Substitutions in a nanobody designed against Cas2

The target was the bacterial CRISPR-associated endoribonuclease Cas2: MQVLVIYDVENDRIRSKVANACKDYGLQRIQFSAFRGDLSANRMEELFFRLKKILGVDKGNIQMYPMCEKDLKQARGTES

The starting nanobody, numbered sequentially along its chain, was: EVQLVESGGGLVQAGGSLRLSCVASGIIFEKHSIAWYRQPPGNERDWVATIFRRNRVYADSVKGRFTVSRDNAKNTLYLQMNSLEPEDTATYYCWDYQSKIWGQGTLVTVSS

Co-folded model of the target and the binder:
Amino acid sequence: MQVLVIYDVENDRIRSKVANACKDYGLQRIQFSAFRGDLSANRMEELFFRLKKILGVDKGNIQMYPMCEKDLKQARGTES
Amino acid sequence: EVQLVESGGGLVQAGGSLRLSCVASGIIFEKHSIAWYRQPPGNERDWVATIFRRNRVYADSVKGRFTVSRDNAKNTLYLQMNSLEPEDTATYYCWDYQSKIWGQGTLVTVSS
């Protein structure tokens, strides 16, 4: 499924870790704090848990949005 | 009750411009992520743009021509559409990711 990862993370180090995790899963950067790519449902879930762990208790908001209408119910997000 | 109401659609010639509005009610607007989608005749709804906090992201087909913006005081999301092409003909919807609510849509027809 096509997935958009979009985030607002204040800490530079944490923000870089978020970007690197997205790249590790084969997503392409489309903007400073946004990545896009094709993920299976399992890999989307794996990436989400990795991003949640990276954010931890640091101030930020990370959202994973499926882009196709049929997949929109699978949207996920975390905020600290 | 959560509601999204789109407006501003119409008939325009290729190369023209339109500005769409999406007025939200029943939500804390600045806390929500909202997207524009469009449904060409006989097709599924396709993603157009998303506004999330300070970030604005666009589909490749509309980059450089469309701009999304937000007016929190008016609970309104805008889509400025420039350099319109016949392929932009669609019903345009806003989607609230948090409430999982669609608007009813506004029709844009671009004639060649």
């Amino acid at each position: 499924m096509q997935v958009l990862v979009i985030y607002d993370v204040e800490n530079d180090r944490i923000r870089s870790k978020v970007a690197n995790a997205c790249k590790d899963y084969g997503l392409q950067r489309i903007q400073f704090s946004a990545f896009r790519g094709d993920l299976s449902a399992n890999r989307m879930e794996e990436l989400f848990f990795r991003l949640k762990k990276i954010l931890g208790v640091d101030k930020g908001n990370i959202q994973m949005y499926p882009m196709c209408e049929k997949d929109l119910k699978q949207a996920r997000g975390t905020e600290s | 009750e959560v509601q999204l109401v789109e407006s501003g659609g119409g008939l325009v010639q290729a190369g023209g411009s339109l500005r769409l509005s999406c007025v939200a009610s029943g939500i804390i607007f600045e806390k929500h992520s909202i997207a524009w989608y469009r449904q060409p005749p006989g097709n599924e709804r396709d993603w157009v743009a998303t506004i999330f906090r300070r970030n604005r992201v666009y589909a490749d087909s509309v980059k450089g021509r469309f701009t999304v913006s937000r007016d929190n005081a008016k609970n309104t999301l805008y889509l400025q559409m420039n350099s319109l092409e016949p392929e932009d003909t669609a019903t345009y919807y806003c989607w609230d990711y948090q409430s999982k609510i669609w608007g009813q849509g506004t029709l844009v027809t671009v004639s060649s």

All structures and binding effects were predicted computationally, and none was measured.

The first step put aspartate in place of Ser33 in the binder's CDR1, and the design ranked far worse. Serine had hydrogen-bonded to the target's Tyr65 and packed against it. With aspartate, the complex could not be modelled reliably, perhaps because a charge is costly to bury beside that ring.

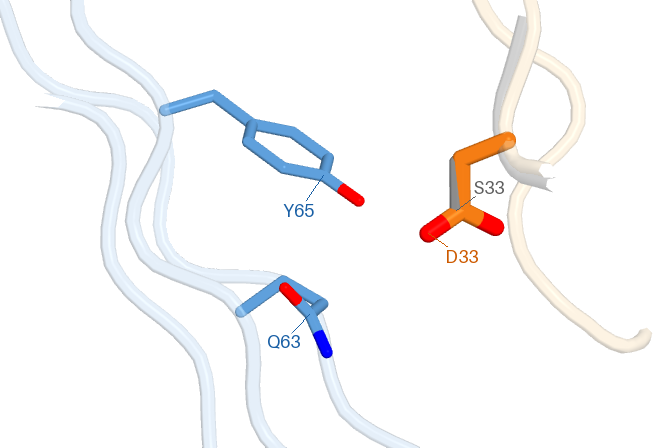
Aspartate in place of Ser33, overlaid on the baseline pose near target Gln63 and Tyr65, with the old side chain gray, the new one orange and target residues blue. The close-ups each come from a single predicted structure, whose polar contacts are dashed; only those that persist from model to model count as bonds in the text.

Leucine in place of the binder's Ser33 reduced predicted binding. It still touched target Tyr65 but could not form the hydrogen bond, which suggested that the hydroxyl mattered. Elsewhere, binder Tyr97 gained contacts with target Pro66 and Leu72, while binder Phe52 lost contact with target Asp8.

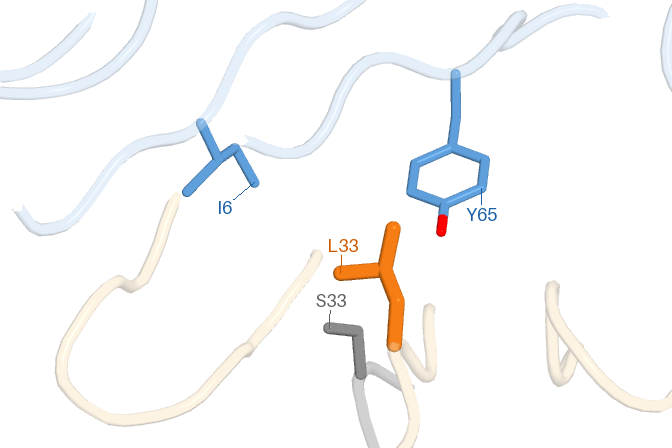
Leucine in place of Ser33, with target Ile6 and Tyr65.

With lysine in place of Arg54 in CDR2, predicted binding was essentially unchanged. Arginine had formed a salt bridge with target Asp8, whereas lysine kept the positive charge but found no lasting partner. That bridge therefore seemed dispensable, and the baseline retained arginine.

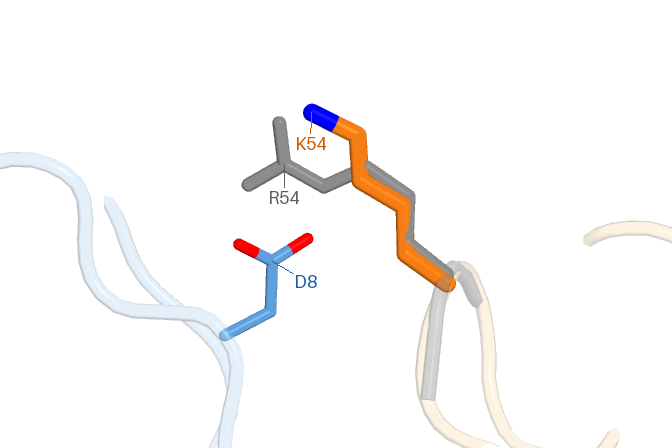
Lysine in place of Arg54, with target Asp8.

Alanine in place of Val57, also in CDR2, ranked lower. Valine had rested against the target's Leu4, Ile6, Ile30 and Gln31, a largely hydrophobic patch on its strands, and alanine reached only Leu4. The backbone hydrogen bond from binder Arg56 to target Gln31 also disappeared, as did the Phe52 contact with Asp8. A methyl group was probably too small to fill the space.

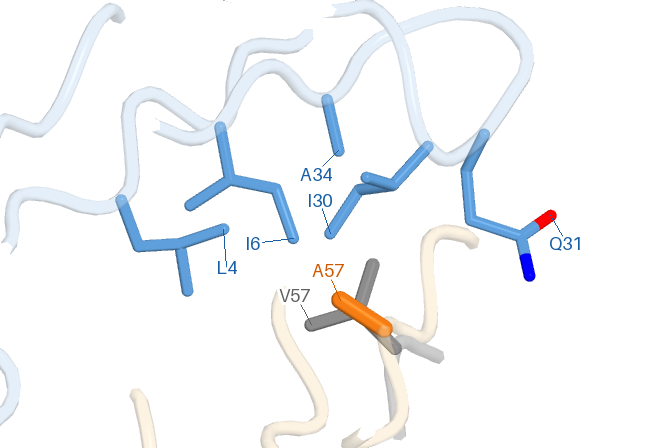
Alanine in place of Val57, with target Leu4, Ile6, Ile30, Gln31 and Ala34.

Tyrosine in place of the binder's Arg54 made the modelled interaction much weaker, leaving no dependable binding geometry. Since lysine had given up the bridge to target Asp8 harmlessly, the likelier causes were the loss of positive charge or a poor fit for the ring.

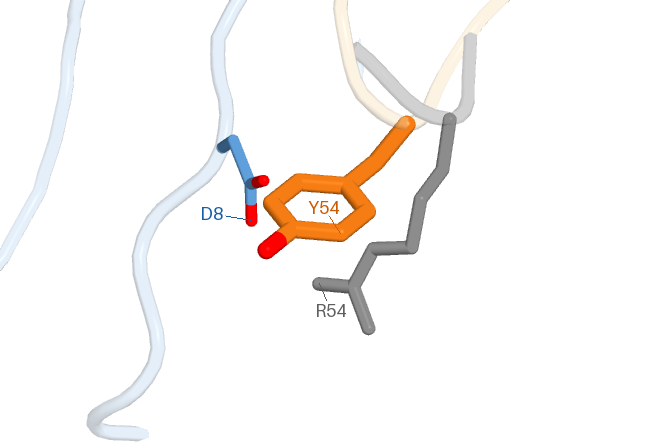
Tyrosine in place of Arg54, overlaid on the baseline pose near target Asp8.

The next step put serine in place of Ala59 in CDR2, and the ranking hardly moved. Alanine had only grazed target Arg36, and serine made no persistent contact, as might be expected at the rim of an interface. Binder Lys100 picked up target Lys73 and Phe52 let go of Asp8. The substitution was not kept.

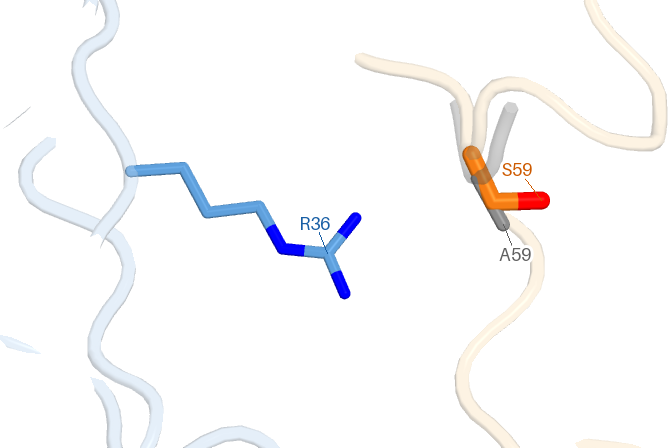
Serine in place of Ala59, with target Arg36.

Arginine in place of Tyr97 in CDR3 was expected to hurt binding badly. Tyrosine had packed against target Tyr65, and without it the placement of the nanobody became uncertain. A flexible, charged chain was probably a poor stand-in for an aromatic ring there.

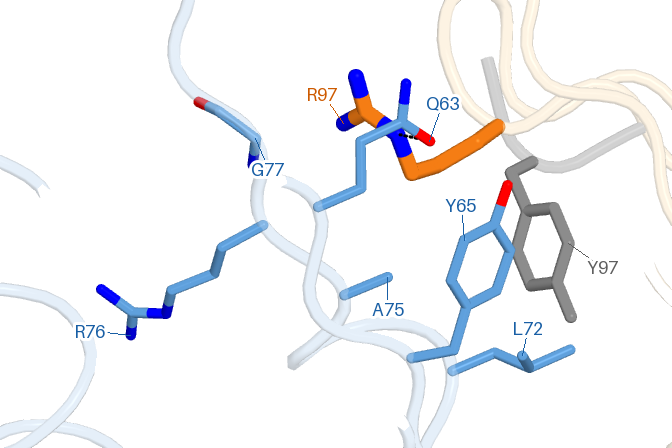
Arginine in place of Tyr97, with nearby target residues including Tyr65, Leu72 and Arg76.

Tryptophan in place of the binder's Tyr97 ranked worse. It preserved the packing against target Tyr65, so the contacts did not explain the drop. Its larger shape or its lack of a hydroxyl may have been responsible.

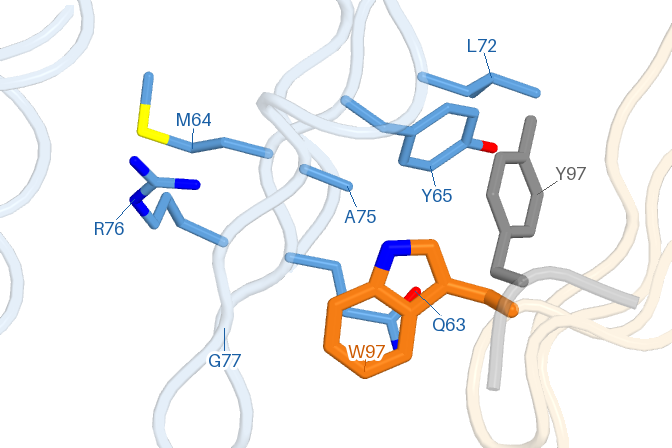
Tryptophan in place of Tyr97, with nearby target residues including Tyr65, Leu72 and Ala75.

Predicted binding fell sharply with proline in place of the binder's Arg54, and no trustworthy complex emerged. Proline removed the charge near target Asp8 and may also have distorted the CDR2 backbone. Of the replacements tried here, only the flexible, positive lysine was tolerated.

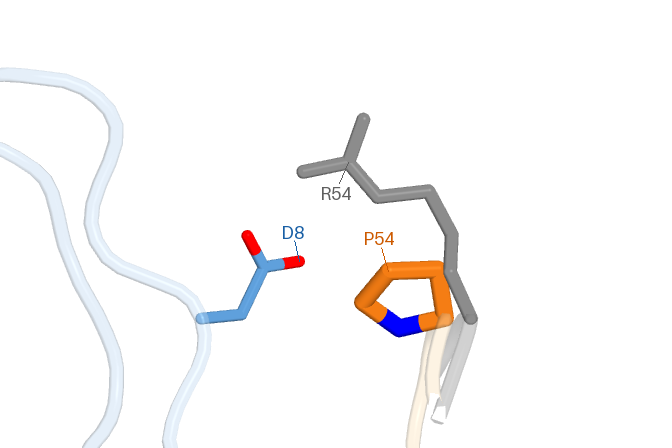
Proline in place of Arg54, overlaid on the baseline pose near target Asp8.

Threonine in place of the binder's Ser33 improved predicted binding and became the baseline. It kept both the hydrogen bond and the packing with target Tyr65. Binder Tyr97 gained a hydrogen bond to the backbone of target Pro66 and contact with Leu72, and binder Lys100 met target Lys73, while Phe52 and Arg54 both lost target Asp8. Leucine had brought the same Tyr97 contacts yet ranked lower, so threonine's advantage plausibly lay in adding a little bulk while retaining the hydroxyl.

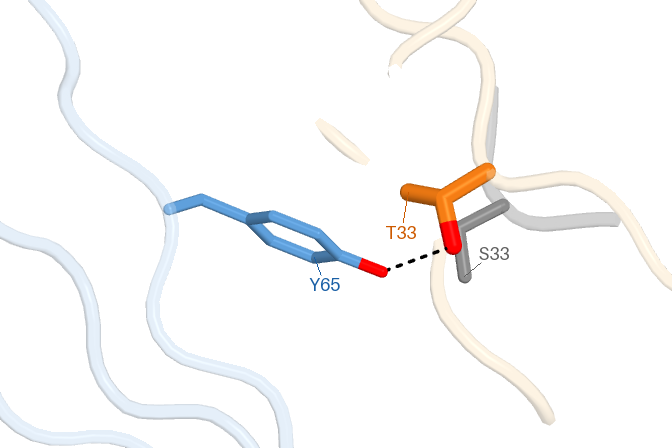
Threonine in place of Ser33, with target Tyr65.

On this baseline, phenylalanine in place of Asn55 in CDR2 ranked far lower. Asparagine had packed on target Ile6 and hydrogen-bonded to the backbone of Tyr7. The variant had no reliable docked arrangement, possibly because a bulky ring could neither fit there nor satisfy the target's backbone groups.

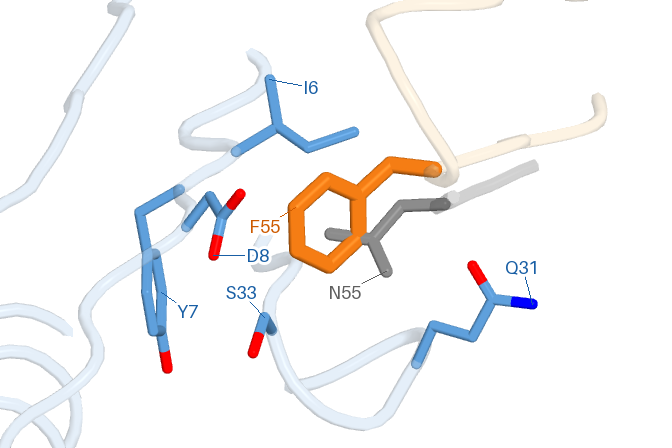
Phenylalanine in place of Asn55, overlaid on the baseline pose near target Ile6, Tyr7, Asp8, Gln31 and Ser33.

The modelled interaction weakened with tryptophan in place of Gln98 in CDR3. Glutamine had just brushed target Tyr65, and the larger ring established no stable contact. With so little contact either way, the cause of the decline was unclear.

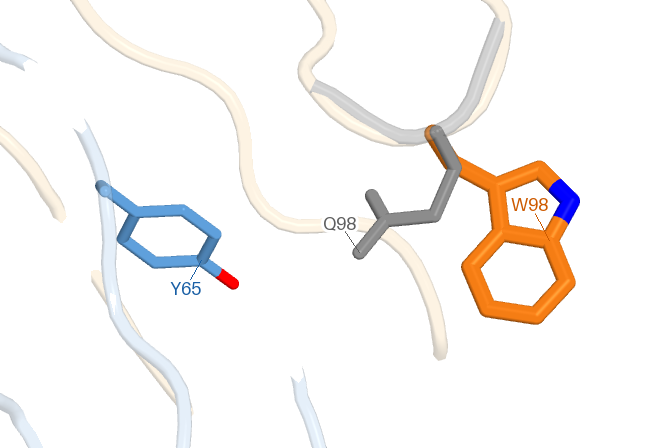
Tryptophan in place of Gln98, with target Tyr65.

Glutamate in place of the binder's Asn55 ranked higher and joined Thr33 in the baseline. It stayed against target Ile6 but exchanged the hydrogen bond to the Tyr7 backbone for one to the backbone of the target's Ser33, a loop residue it also packed against. Unlike phenylalanine, glutamate can accept hydrogen bonds, and its extra length over asparagine probably brought that loop within reach.

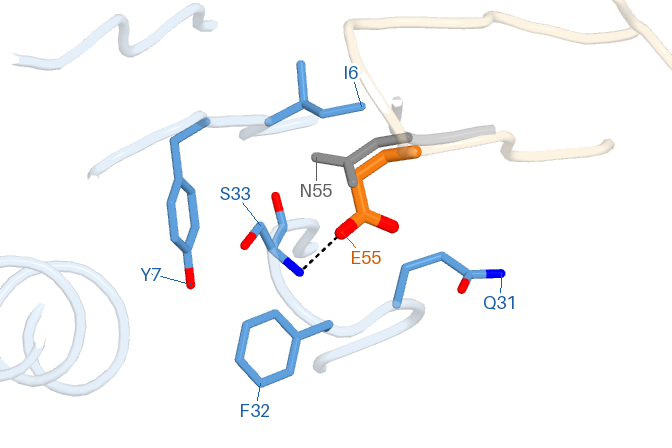
Glutamate in place of Asn55, with target Ile6, Tyr7, Gln31, Phe32 and Ser33.

Phenylalanine in place of the binder's Tyr97 reduced predicted binding. In this baseline, tyrosine lay against target Tyr65, Leu72 and Ala75 and hydrogen-bonded to the Pro66 backbone. Phenylalanine held on to Tyr65 and Leu72 only, and binder Lys100 lost its hold on target Lys73. Together with the arginine and tryptophan results, this suggested that both the ring and its hydroxyl counted.

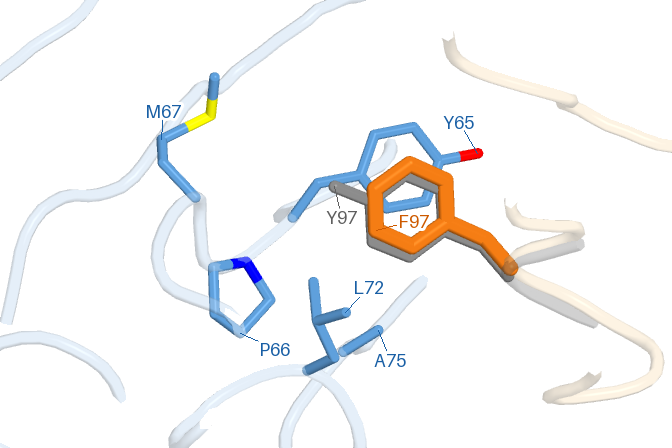
Phenylalanine in place of Tyr97, with target Tyr65, Pro66, Met67, Leu72 and Ala75.

With tryptophan in place of Lys100 in CDR3, the design ranked much worse. Lysine had packed against target Lys73 and hydrogen-bonded to its backbone. The variant could not be positioned with confidence, perhaps because a rigid indole could not reproduce the reach of a slender chain.

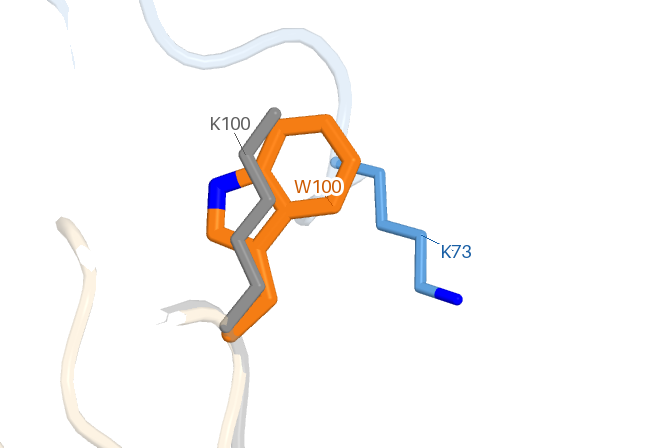
Tryptophan in place of Lys100, overlaid on the baseline pose near target Lys73.

Methionine in place of Phe52 in CDR2 greatly weakened the modelled interaction. The ring had covered target Ile6, Tyr7, Asn61 and Gln63, and methionine yielded no convincing complex. Hydrophobicity alone was apparently insufficient, and a flat, rigid side chain probably matched these strands better.

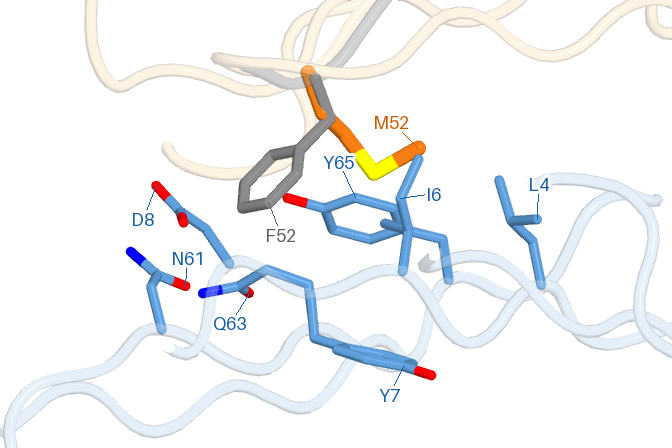
Methionine in place of Phe52, overlaid on the baseline pose near target residues including Ile6, Tyr7, Asn61 and Gln63.

The best design carried threonine in place of Ser33 and glutamate in place of Asn55. It ranked far better than the start, with a confidently predicted interface: EVQLVESGGGLVQAGGSLRLSCVASGIIFEKHTIAWYRQPPGNERDWVATIFRRERVYADSVKGRFTVSRDNAKNTLYLQMNSLEPEDTATYYCWDYQSKIWGQGTLVTVSS

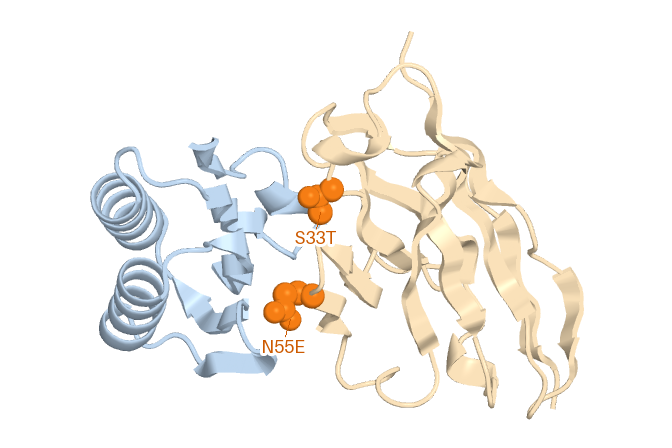
The final complex, with the target pale blue, the binder pale orange and the side chains that differ from the start as orange spheres.

Overall, the predictions favored a binder that covers the target's strands with well-fitted side chains and anchors them with hydrogen bonds. Target Tyr65 was best served by a small hydroxyl residue at binder position 33, preferably threonine, and by tyrosine at 97, which also bonded to the Pro66 backbone. In CDR2, the preferences were an aromatic ring at 52, valine's hydrophobic bulk at 57, glutamate at 55 to reach the target's Ser33 backbone, and a flexible positive residue at 54. Lysine at 100 suited the backbone of target Lys73.

Other modelled contacts were never varied, so their importance remained untested. Binder Arg53 paired with target Asp8 and Glu79, and Arg45 with Glu69, while binder Tyr37, Trp47, Trp95 and Trp102 packed around target Met67 and Leu72.

The predictions disfavored aspartate or leucine at binder position 33, shrinking Val57, proline at 54, methionine at 52, new aromatic rings at 54, 55, 98 or 100, and every replacement tried for Tyr97.